# Designing a minibinder for mitochondrial ribosomal protein S16

The binder covers a patch of its target made up of an exposed strand edge, nearby helices and the loops around them, where hydrophobic and charged side chains lie close together. The target is 37S ribosomal protein S16, mitochondrial, from Ceratobasidiaceae, and the binder is a 77-residue miniprotein. Every structure and every effect on binding described here is computed rather than measured.

Target sequence: MSVRLRLACHGQRNKPFYHVVAINVRKARDAKPIEKLGEYDPIPKPLPDNPNVTEKRITWDADRIQYWLGVGAQPSPTVARLLEMANLIPEGKLFKGTAKFREHNLARMTKNAPGPTSSQTPVS

Starting binder: MLKVFKKIKEFLKKEYGPESPDKNAVLEQRLGKKNIITFIFKDKKRPKKKATFIYDKKTGEILVRLDDKKKEYKLKQ

This is the structural model for those sequences.
């Protein structure tokens, strides 16, 4: 399936605002999305119940997101990070852009450390 | 399906039946605290009718606030 989950910039000049959308990756970059999945406000705002804390808020259709992830759609690294922060990544999935992906990749690289101390790095 | 999200939806279904706010609700989540995830289900037609779930990843507890019933519950995963 050639579906991706991405942020699309929407909003006015001084009010940045994003939609979370499902798109067909084979379509032109300005093609209409398959589905709008939600809205992301990147501006942290004070919480009404704790004004000492500012947090970013996201509003989305978790059921539709789970559907697309379940059929194999790939979230962009930014959407994957948001899904991770929101605890919406399905069990057993590992997406580029998440902290879990970076930790997994780092562990693999350290496990593949070079051999004996006499190993040489080519210079070009 | 995530276990926590599934448990939240099952609780809403038991509490509200066919008028459960998760069916036609907008889900708001607050992103900032490392171990706390807040799920807010707002009915699209009645935004003041909302259900709030605060999940603490360290304890596995879910605090539930139902605004229209003015009740609080504690669930454990």
């Amino acid at each position: 399936m050639s579906v991706r989950l991405r942020l699309a910039c929407h909003g006015q000049r001084n009010k940045p605002f994003y939609h979370v959308v499902a798109i067909n990756v084979r379509k032109a970059r300005d093609a209409k999305p398959i589905e709008k999945l939600g809205e992301y406000d990147p501006i942290p705002k004070p919480l009404p119940d704790n004004p000492n804390v500012t947090e970013k808020r996201i509003t989305w259709d978790a059921d539709r997101i789970q559907y697309w992830l379940g059929v194999g759609a790939q979230p962009s690294p930014t959407v994957a990070r948001l899904l991770e922060m929101a605890n919406l990544i399905p069990e057993g999935k590992l997406f580029k852009g998440t902290a879990k992906f970076r930790e997994h990749n780092l562990a693999r690289m350290t496990k593949n450390a070079p051999g004996p101390t006499s190993s040489q790095t080519p210079v070009s | 399906m995530l276990k926590v999200f599934k448990k939240i939806k099952e609780f809403l279904k038991k509490e509200y039946g066919p008028e459960s706010p998760d069916k036609n609700a907008v889900l708001e989540q607050r992103l900032g605290k490392k171990n706390i995830i807040t799920f807010i289900f707002k009915d699209k037609k009645r935004p003041k009718k909302k259900a709030t779930f605060i999940y603490d990843k360290k304890t596995g507890e879910i605090l539930v606030r139902l605004d229209d019933k003015k009740k609080e519950y504690k669930l454990k995963q």

Mutations always refer to the binder. Each trial alters the running best, which at first is the starting design, and is compared with it.

## Trial 1: L2K+K9R+R30L

Binder L2 rests on target L88, I89 and P90, and K9 forms a salt bridge with target D63. R30 lies against target L47 and E55 and pairs with D49. What does L2K+K9R+R30L do?

Predicted affinity falls sharply, and the variant has no reliable placement on the target. Putting a charge on a hydrophobic patch or losing the D49 salt bridge could be costly, but the mutations cannot be judged separately.

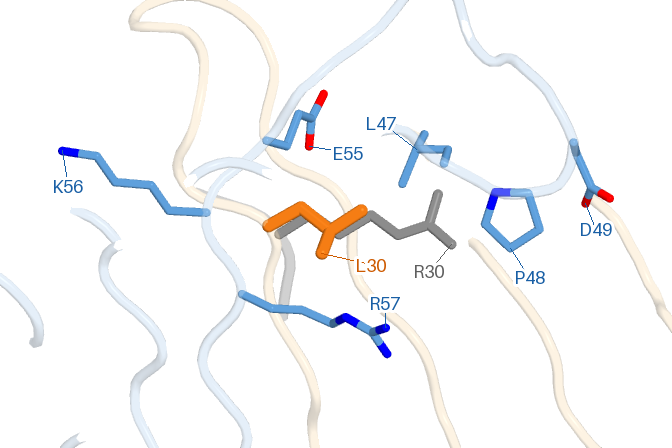
R30L near target L47, D49 and E55, with the old side chain in gray, the new one in orange and target residues in blue. These views use one predicted model apiece and draw its polar contacts as dashes; the description keeps to bonds found in a majority of the models.

## Trial 2: G32T

Binder G32, in a loop just after the first strand, only grazes target E55. How does the design fare with G32T?

Predicted affinity is lower, and the binding position becomes uncertain. Glycine allows backbone angles that threonine resists, and this loop may need them.

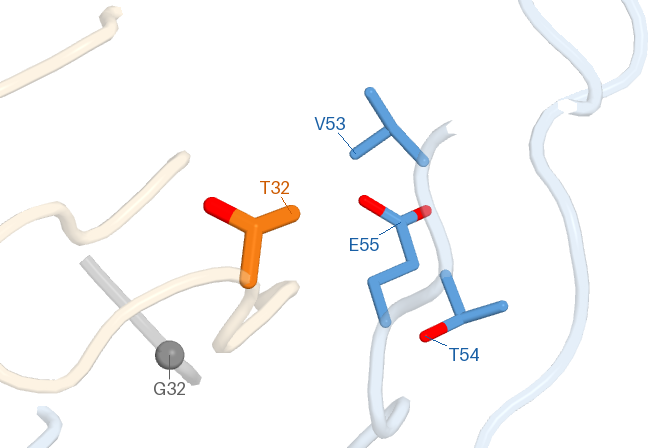
G32T beside target V53, T54 and E55.

## Trial 3: L27Q

Binder L27, in the first strand, makes a backbone hydrogen bond with target W60. What happens when L27Q makes its side chain polar?

The mutation is predicted to weaken binding greatly, leaving no dependable model of the complex. Glutamine offers the same backbone groups, so leucine's shape or hydrophobicity probably matters too.

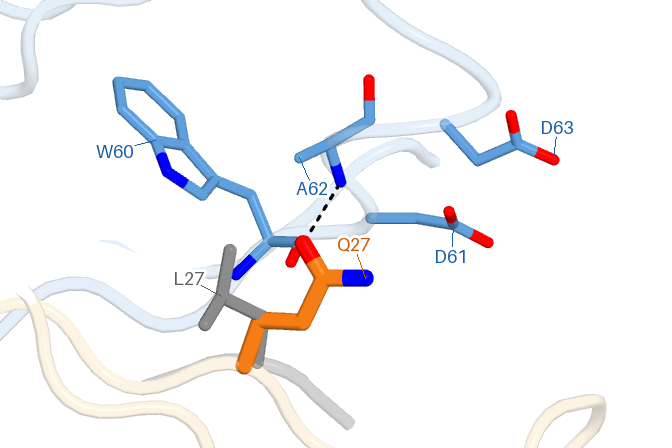
L27Q with target W60, D61, A62 and D63.

## Trial 4: L27F

L27F places an aromatic ring at the same position, which pairs with target W60. How does a larger hydrophobic residue do?

Predicted affinity again drops steeply, with no settled pose. Hydrophobicity alone seems insufficient, which points toward a need for leucine's size and shape.

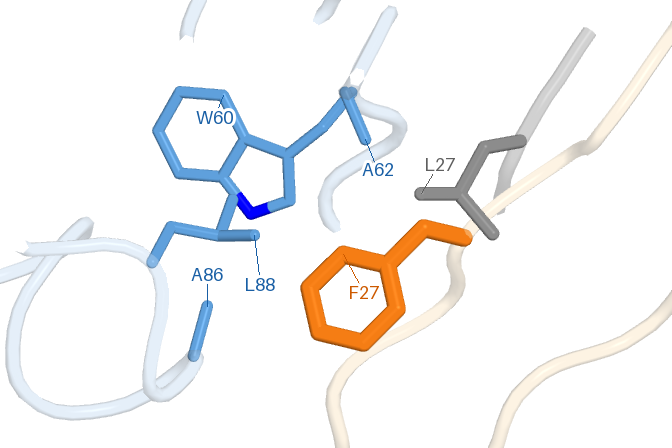
L27F among target W60, A62, A86 and L88.

## Trial 5: Q29R

Binder Q29 pairs backbone to backbone with target I58. It also hydrogen-bonds to target W60 and to the backbone of A86, against which it rests. What comes of Q29R?

Predicted affinity is much lower, and the binder cannot be placed with confidence. Glutamine's amide both donates and accepts hydrogen bonds, and the longer, charged arginine probably cannot reproduce that arrangement.

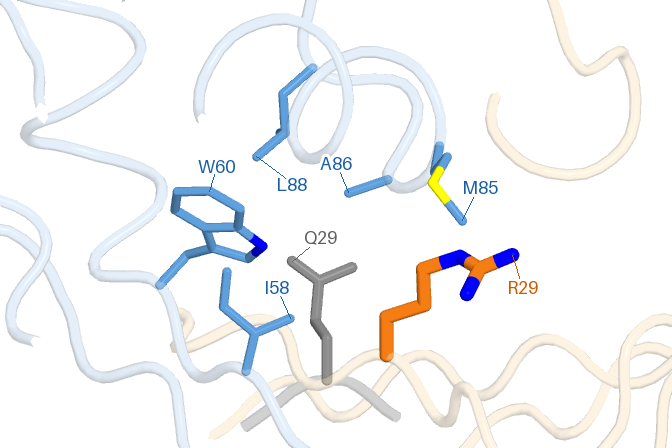
Q29R near target I58, W60 and A86.

## Trial 6: V4S+E28W+G32K+F39K

Binder E28 forms a salt bridge with target R57, while V4, G32 and F39 brush target N87, E55 and A86, respectively. What is the effect of V4S+E28W+G32K+F39K?

The set is predicted to weaken binding severely, and no clear pose emerges. It removes a salt bridge, replaces the loop glycine and may disturb the binder's own core, so the cause is unresolved.

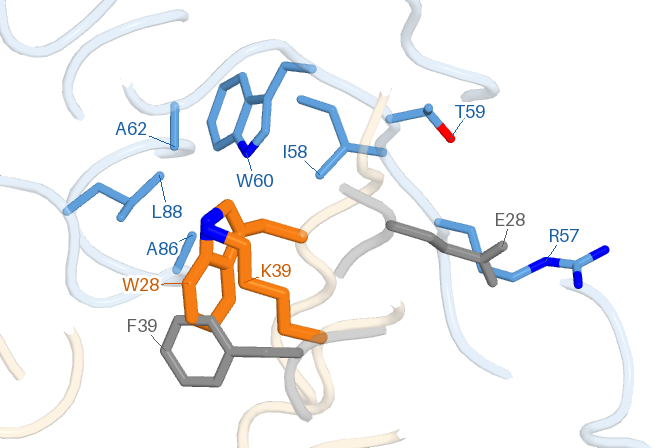
E28W and F39K, laid onto the earlier design's pose, with target R57, T59, W60 and A86.

## Trial 7: L31I

Binder L31 makes a backbone hydrogen bond with target K56 and nestles against target I58, M85 and A86. How does its isomer fare in L31I?

Predicted affinity falls, and the pose is no longer well defined. Isoleucine branches closer to the backbone, which may spoil the fit in this hydrophobic hollow.

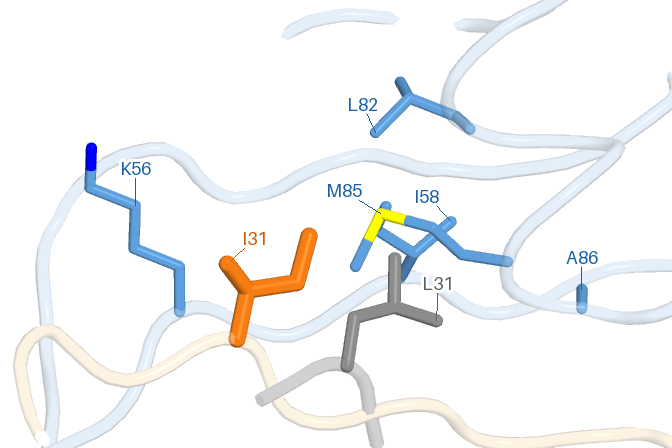
L31I with target K56, I58, L82, M85 and A86.

## Trial 8: R30Y

Binder R30 lies along target L47 and E55 and has its salt bridge to D49. What follows when R30Y exchanges the charge for a ring?

Predicted affinity rises, and R30Y is carried forward in the new running best. Y30 gives up the salt bridge but contacts target L47, P48, E55 and R57. Elsewhere, binder K3 reaches target E91, L31 reaches target L82, and E28 now rests against target R57. A broad ring probably suits this shelf of leucine, proline and long side chains better than arginine does.

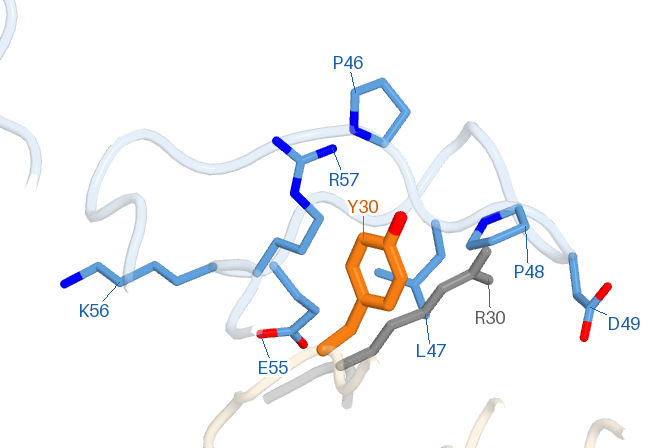
R30Y with target L47, P48, D49, E55 and R57.

## Trial 9: L2A+L27F+E28D

In the running best, binder L2 touches target Q66, L88 and P90, and E28 leans on target R57. L27 both pairs with target W60 and sits against W60, A62 and L88. Where does L2A+L27F+E28D lead?

Predicted affinity is far lower, without a trustworthy pose. L27F did similar damage alone and may be explanation enough, so little is learned about the shortened side chains.

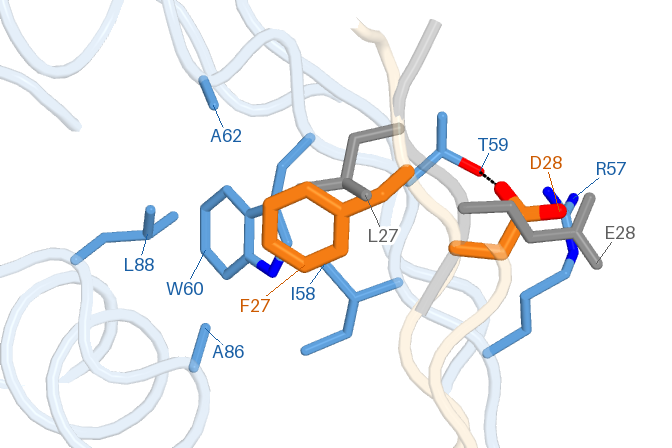
L27F and E28D near target R57, T59, W60 and L88.

## Trial 10: L27Y+K44H+Y55F

Binder L27 sits against target W60, A62 and L88, K44 skims target D61, and Y55 has no lasting target contact. What does L27Y+K44H+Y55F bring?

Predicted affinity falls a long way, and the binder's position is unresolved. Suspicion rests on the ring at position 27, although this trial does not isolate it.

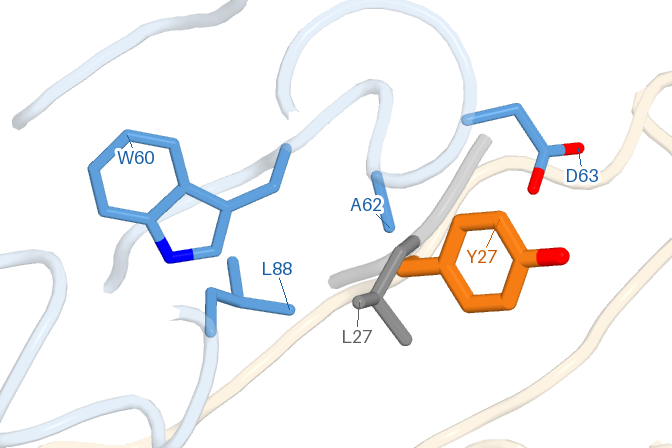
L27Y with target W60, A62, D63 and L88.

## Trial 11: M1F+L27Y+F39V

Binder M1 touches target N87 and I89, with a backbone hydrogen bond to N87. F39 grazes target A86 and N87, and L27 adjoins target W60. How does M1F+L27Y+F39V compare?

The combination is predicted to weaken binding greatly and yields no convincing pose. It shares L27Y with the previous trial, suggesting a common cause.

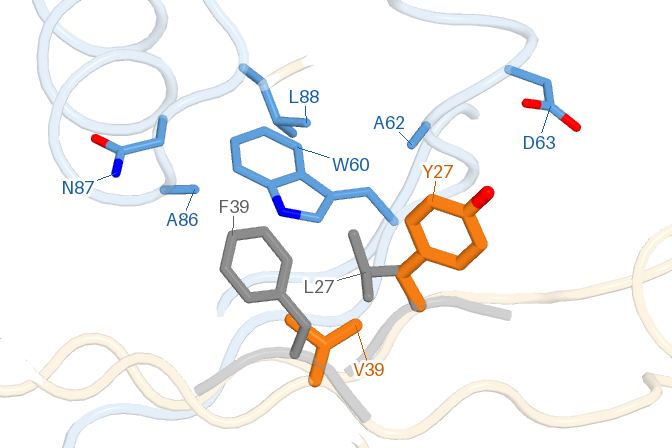
L27Y and F39V near target W60, A62, A86, N87 and L88.

## Trial 12: L27Y

What does L27Y do by itself to the binder position that meets target W60, A62 and L88?

Predicted affinity is much lower, again without a reliable pose. This mutation could therefore account for both preceding results. Like phenylalanine, tyrosine probably fits poorly in a space that suits leucine.

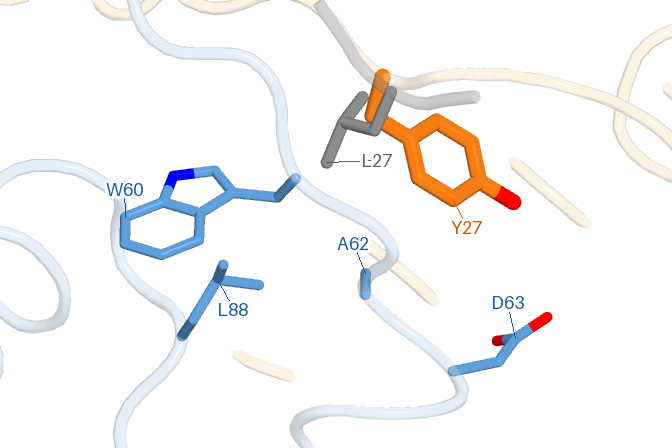
L27Y alone, beside target W60, A62, D63 and L88.

## Trial 13: F5Y+K9R+E28S+L31M

In the binder's helix, F5 covers target A62 and L88, and K9 pairs with target D63. In its first strand, E28 touches target R57, and L31 meets target K56, I58, L82, M85 and A86. What results from F5Y+K9R+E28S+L31M?

Predicted affinity falls. Y5 adds a hydrogen bond to target D63, R9 keeps the salt bridge, and S28 hydrogen-bonds to target T59 in place of touching R57. However, M31 misses target L82, and binder L27 stops nestling against target W60, among other shifts. Looser hydrophobic packing may outweigh the new hydrogen bonds, though no single mutation can be blamed.

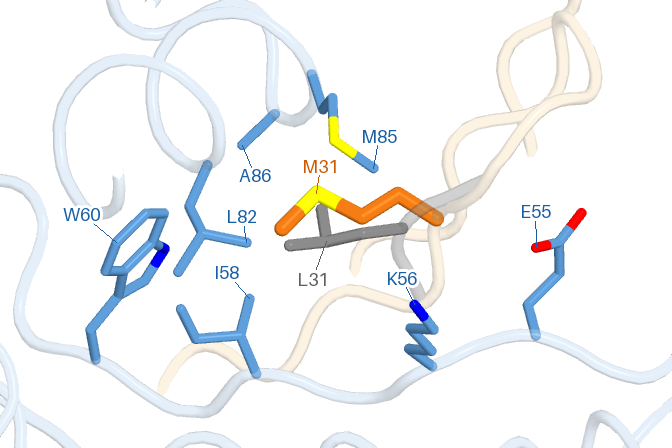
L31M with target K56, I58, L82, M85 and A86.

## Trial 14: K3Y+L27I+E28Q+Q29I

Binder K3 touches target E91. Along the strand, L27 meets target W60, A62 and L88, E28 meets R57, and Q29 hydrogen-bonds with I58, W60 and A86. How does the interface respond to K3Y+L27I+E28Q+Q29I?

Predicted affinity drops heavily, and no pose stands out. Although isoleucine generally favors strands, it changes the shape at position 27 and removes the amide at 29, and either could be responsible.

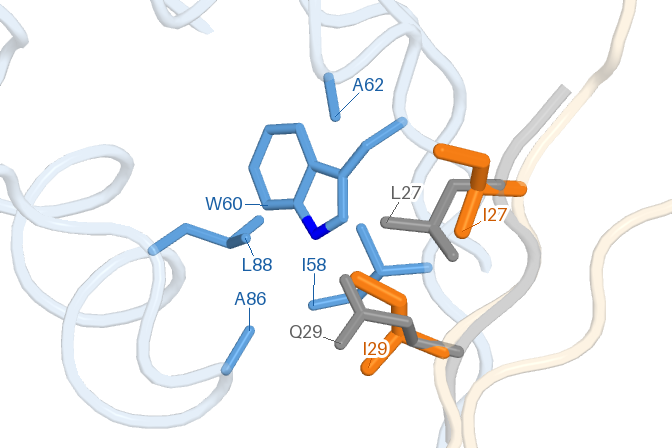
Q29I and L27I near target I58, W60, A86 and L88.

## Trial 15: L2F+K33R+K34S+K44A

Binder L2 lies on target Q66, L88 and P90. Among the loop lysines, K33 grazes target E55, K44 grazes target D61, and K34 makes no steady contact. What does L2F+K33R+K34S+K44A change?

Predicted affinity rises sharply, and the whole set joins the running best. F2 extends its contacts to target I89, and S34 hydrogen-bonds to target E55, including through the backbone. R33 still only brushes E55, and A44 stays clear of the target. Binder E28 gains target T59, while K3 loses target E91. The broader ring and the anchored loop are plausible contributors, but neither is tested alone.

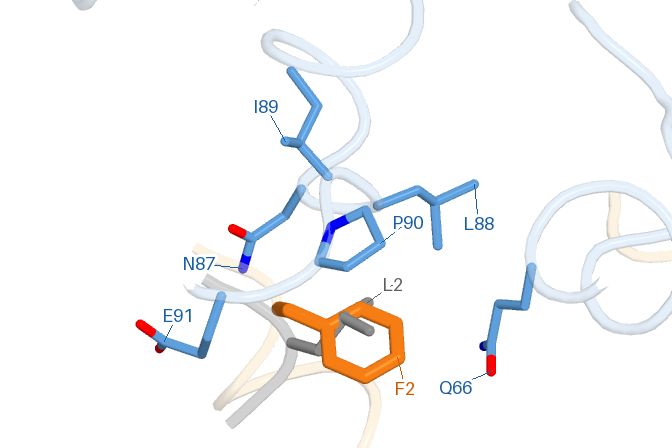
L2F with target Q66, L88, I89 and P90.

## Trial 16: A25I

Binder A25, in the loop before the first strand, has no persistent contact with the target. What happens with A25I?

The mutation is predicted to weaken binding greatly, and the pose becomes unreliable. Contacts do not explain this, but a bulky, branched residue may distort the approach to the strand.

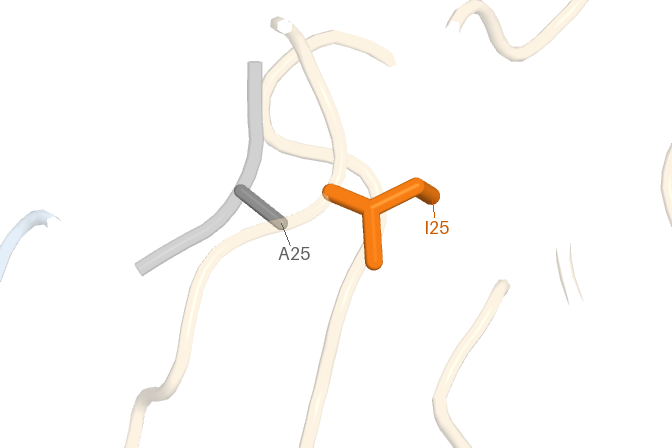
A25I laid onto the earlier design's pose, with no target residue close enough to draw.

## Trial 17: A25I+V26I+I37L

Binder A25 stands clear of the target, V26 rests on target T59, and I37, in the second strand, lightly touches target M85, A86 and N87. How does A25I+V26I+I37L fare?

Predicted affinity is far lower. L37 settles on target A86, but I25 merely skims target W60 through D63, I26 only grazes target T59 and W60, and binder E28 loses T59. Given its effect alone, A25I is the likeliest cause.

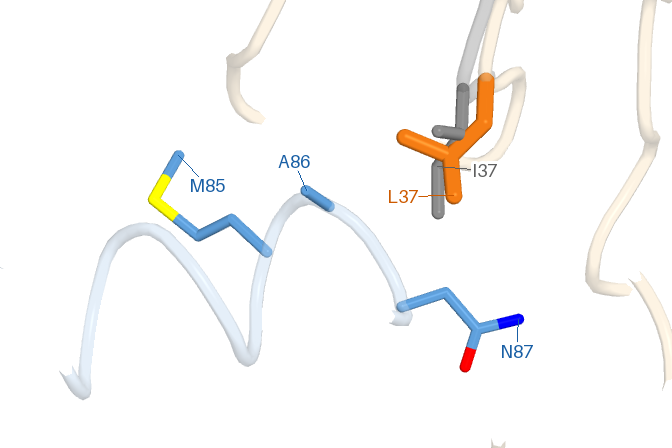
I37L beside target M85, A86 and N87.

## Trial 18: Q29M

Binder Q29 pairs with target I58 and hydrogen-bonds to W60 and the A86 backbone. What does Q29M, similar in size but nonpolar, do here?

Predicted affinity falls steeply. M29 keeps the backbone pairing and lies against target W60 and A86, but the hydrogen bonds to both are gone. Binder L27 also loses target L88, while G32 gains a backbone hydrogen bond to target E55. Together with Q29R, this suggests that the site needs glutamine's particular hydrogen bonding.

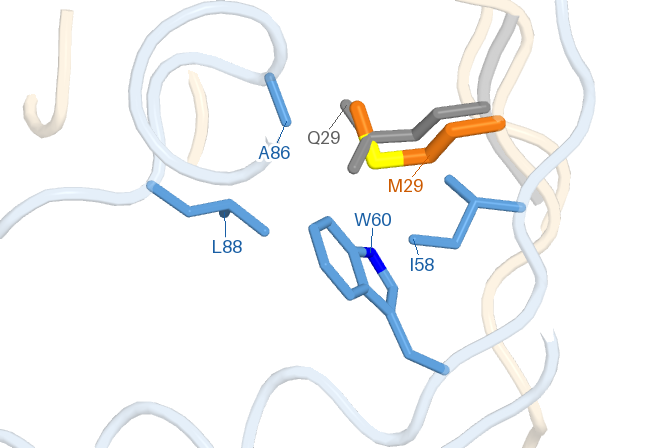
Q29M with target I58, W60, A86 and L88.

## Trial 19: K6N+I37L+K76R

Binder K6 and K76 have no steady target contacts, and I37 brushes target M85, A86 and N87. What is the result of K6N+I37L+K76R?

Predicted affinity is higher, and these mutations are kept. L37 sits against target A86 and N87, while N6 and R76 remain off the interface. Binder M1 loses its hydrogen bond to target N87, and F2 loses target L88. The closer fit of L37 is a plausible reason, though its companions could act through the binder's fold.

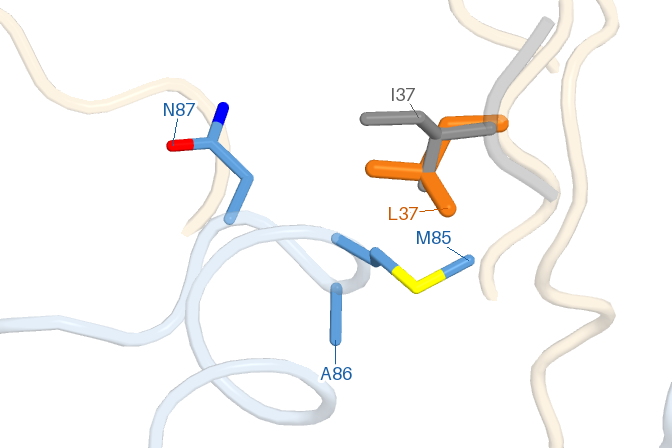
I37L with target M85, A86 and N87.

## The resulting design

The best design overall comes from trial 19 and carries L2F+K6N+R30Y+K33R+K34S+I37L+K44A+K76R. Its predicted affinity is far higher than that of the starting design, and its interface is modelled with confidence.

Final binder: MFKVFNKIKEFLKKEYGPESPDKNAVLEQYLGRSNILTFIFKDAKRPKKKATFIYDKKTGEILVRLDDKKKEYKLRQ

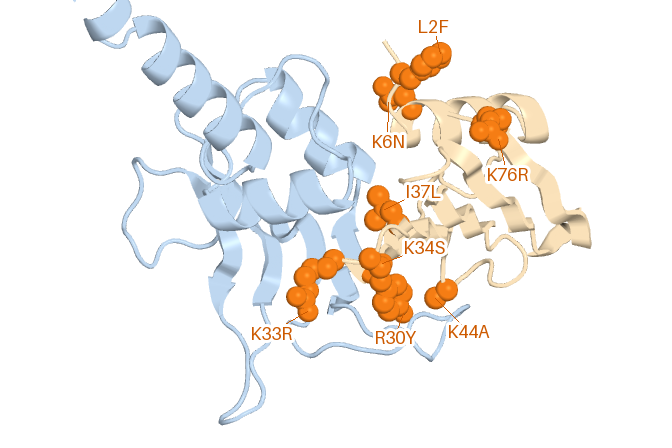
The whole final complex, with the target in pale blue, the binder in pale orange and side chains that differ from the start as orange spheres.

## What this target wants from a binder

The predictions favor a binder strand that pairs with the target's strand edge, with binder positions 27, 29 and 31 bonding to the backbones of target W60, I58 and K56. They favor leucine at 27 against target W60 and L88, glutamine at 29 to hydrogen-bond with W60 and A86, and leucine at 31 against I58, L82, M85 and A86. At 30, tyrosine over target L47, P48 and R57 is preferred to the original arginine.

Around this core, binder F5 covers target A62 and L88, K9 pairs with D63, and V26 and E28 rest on T59. Binder I54 and R65 meet target D49, the latter through a salt bridge. Serine at 34, bonded to target E55, and leucine at 37, against A86 and N87, belong to the favored design, but they arrived alongside other mutations. So did F2, which is not among the final interface's steady contacts.

The predictions argue against aromatic or polar replacements for binder L27, losing the amide of Q29, isoleucine at 31, and isoleucine or threonine in place of the small loop residues A25 and G32, respectively. Along the central strand, they favor a close match in shape and hydrogen bonding over added bulk or hydrophobicity alone.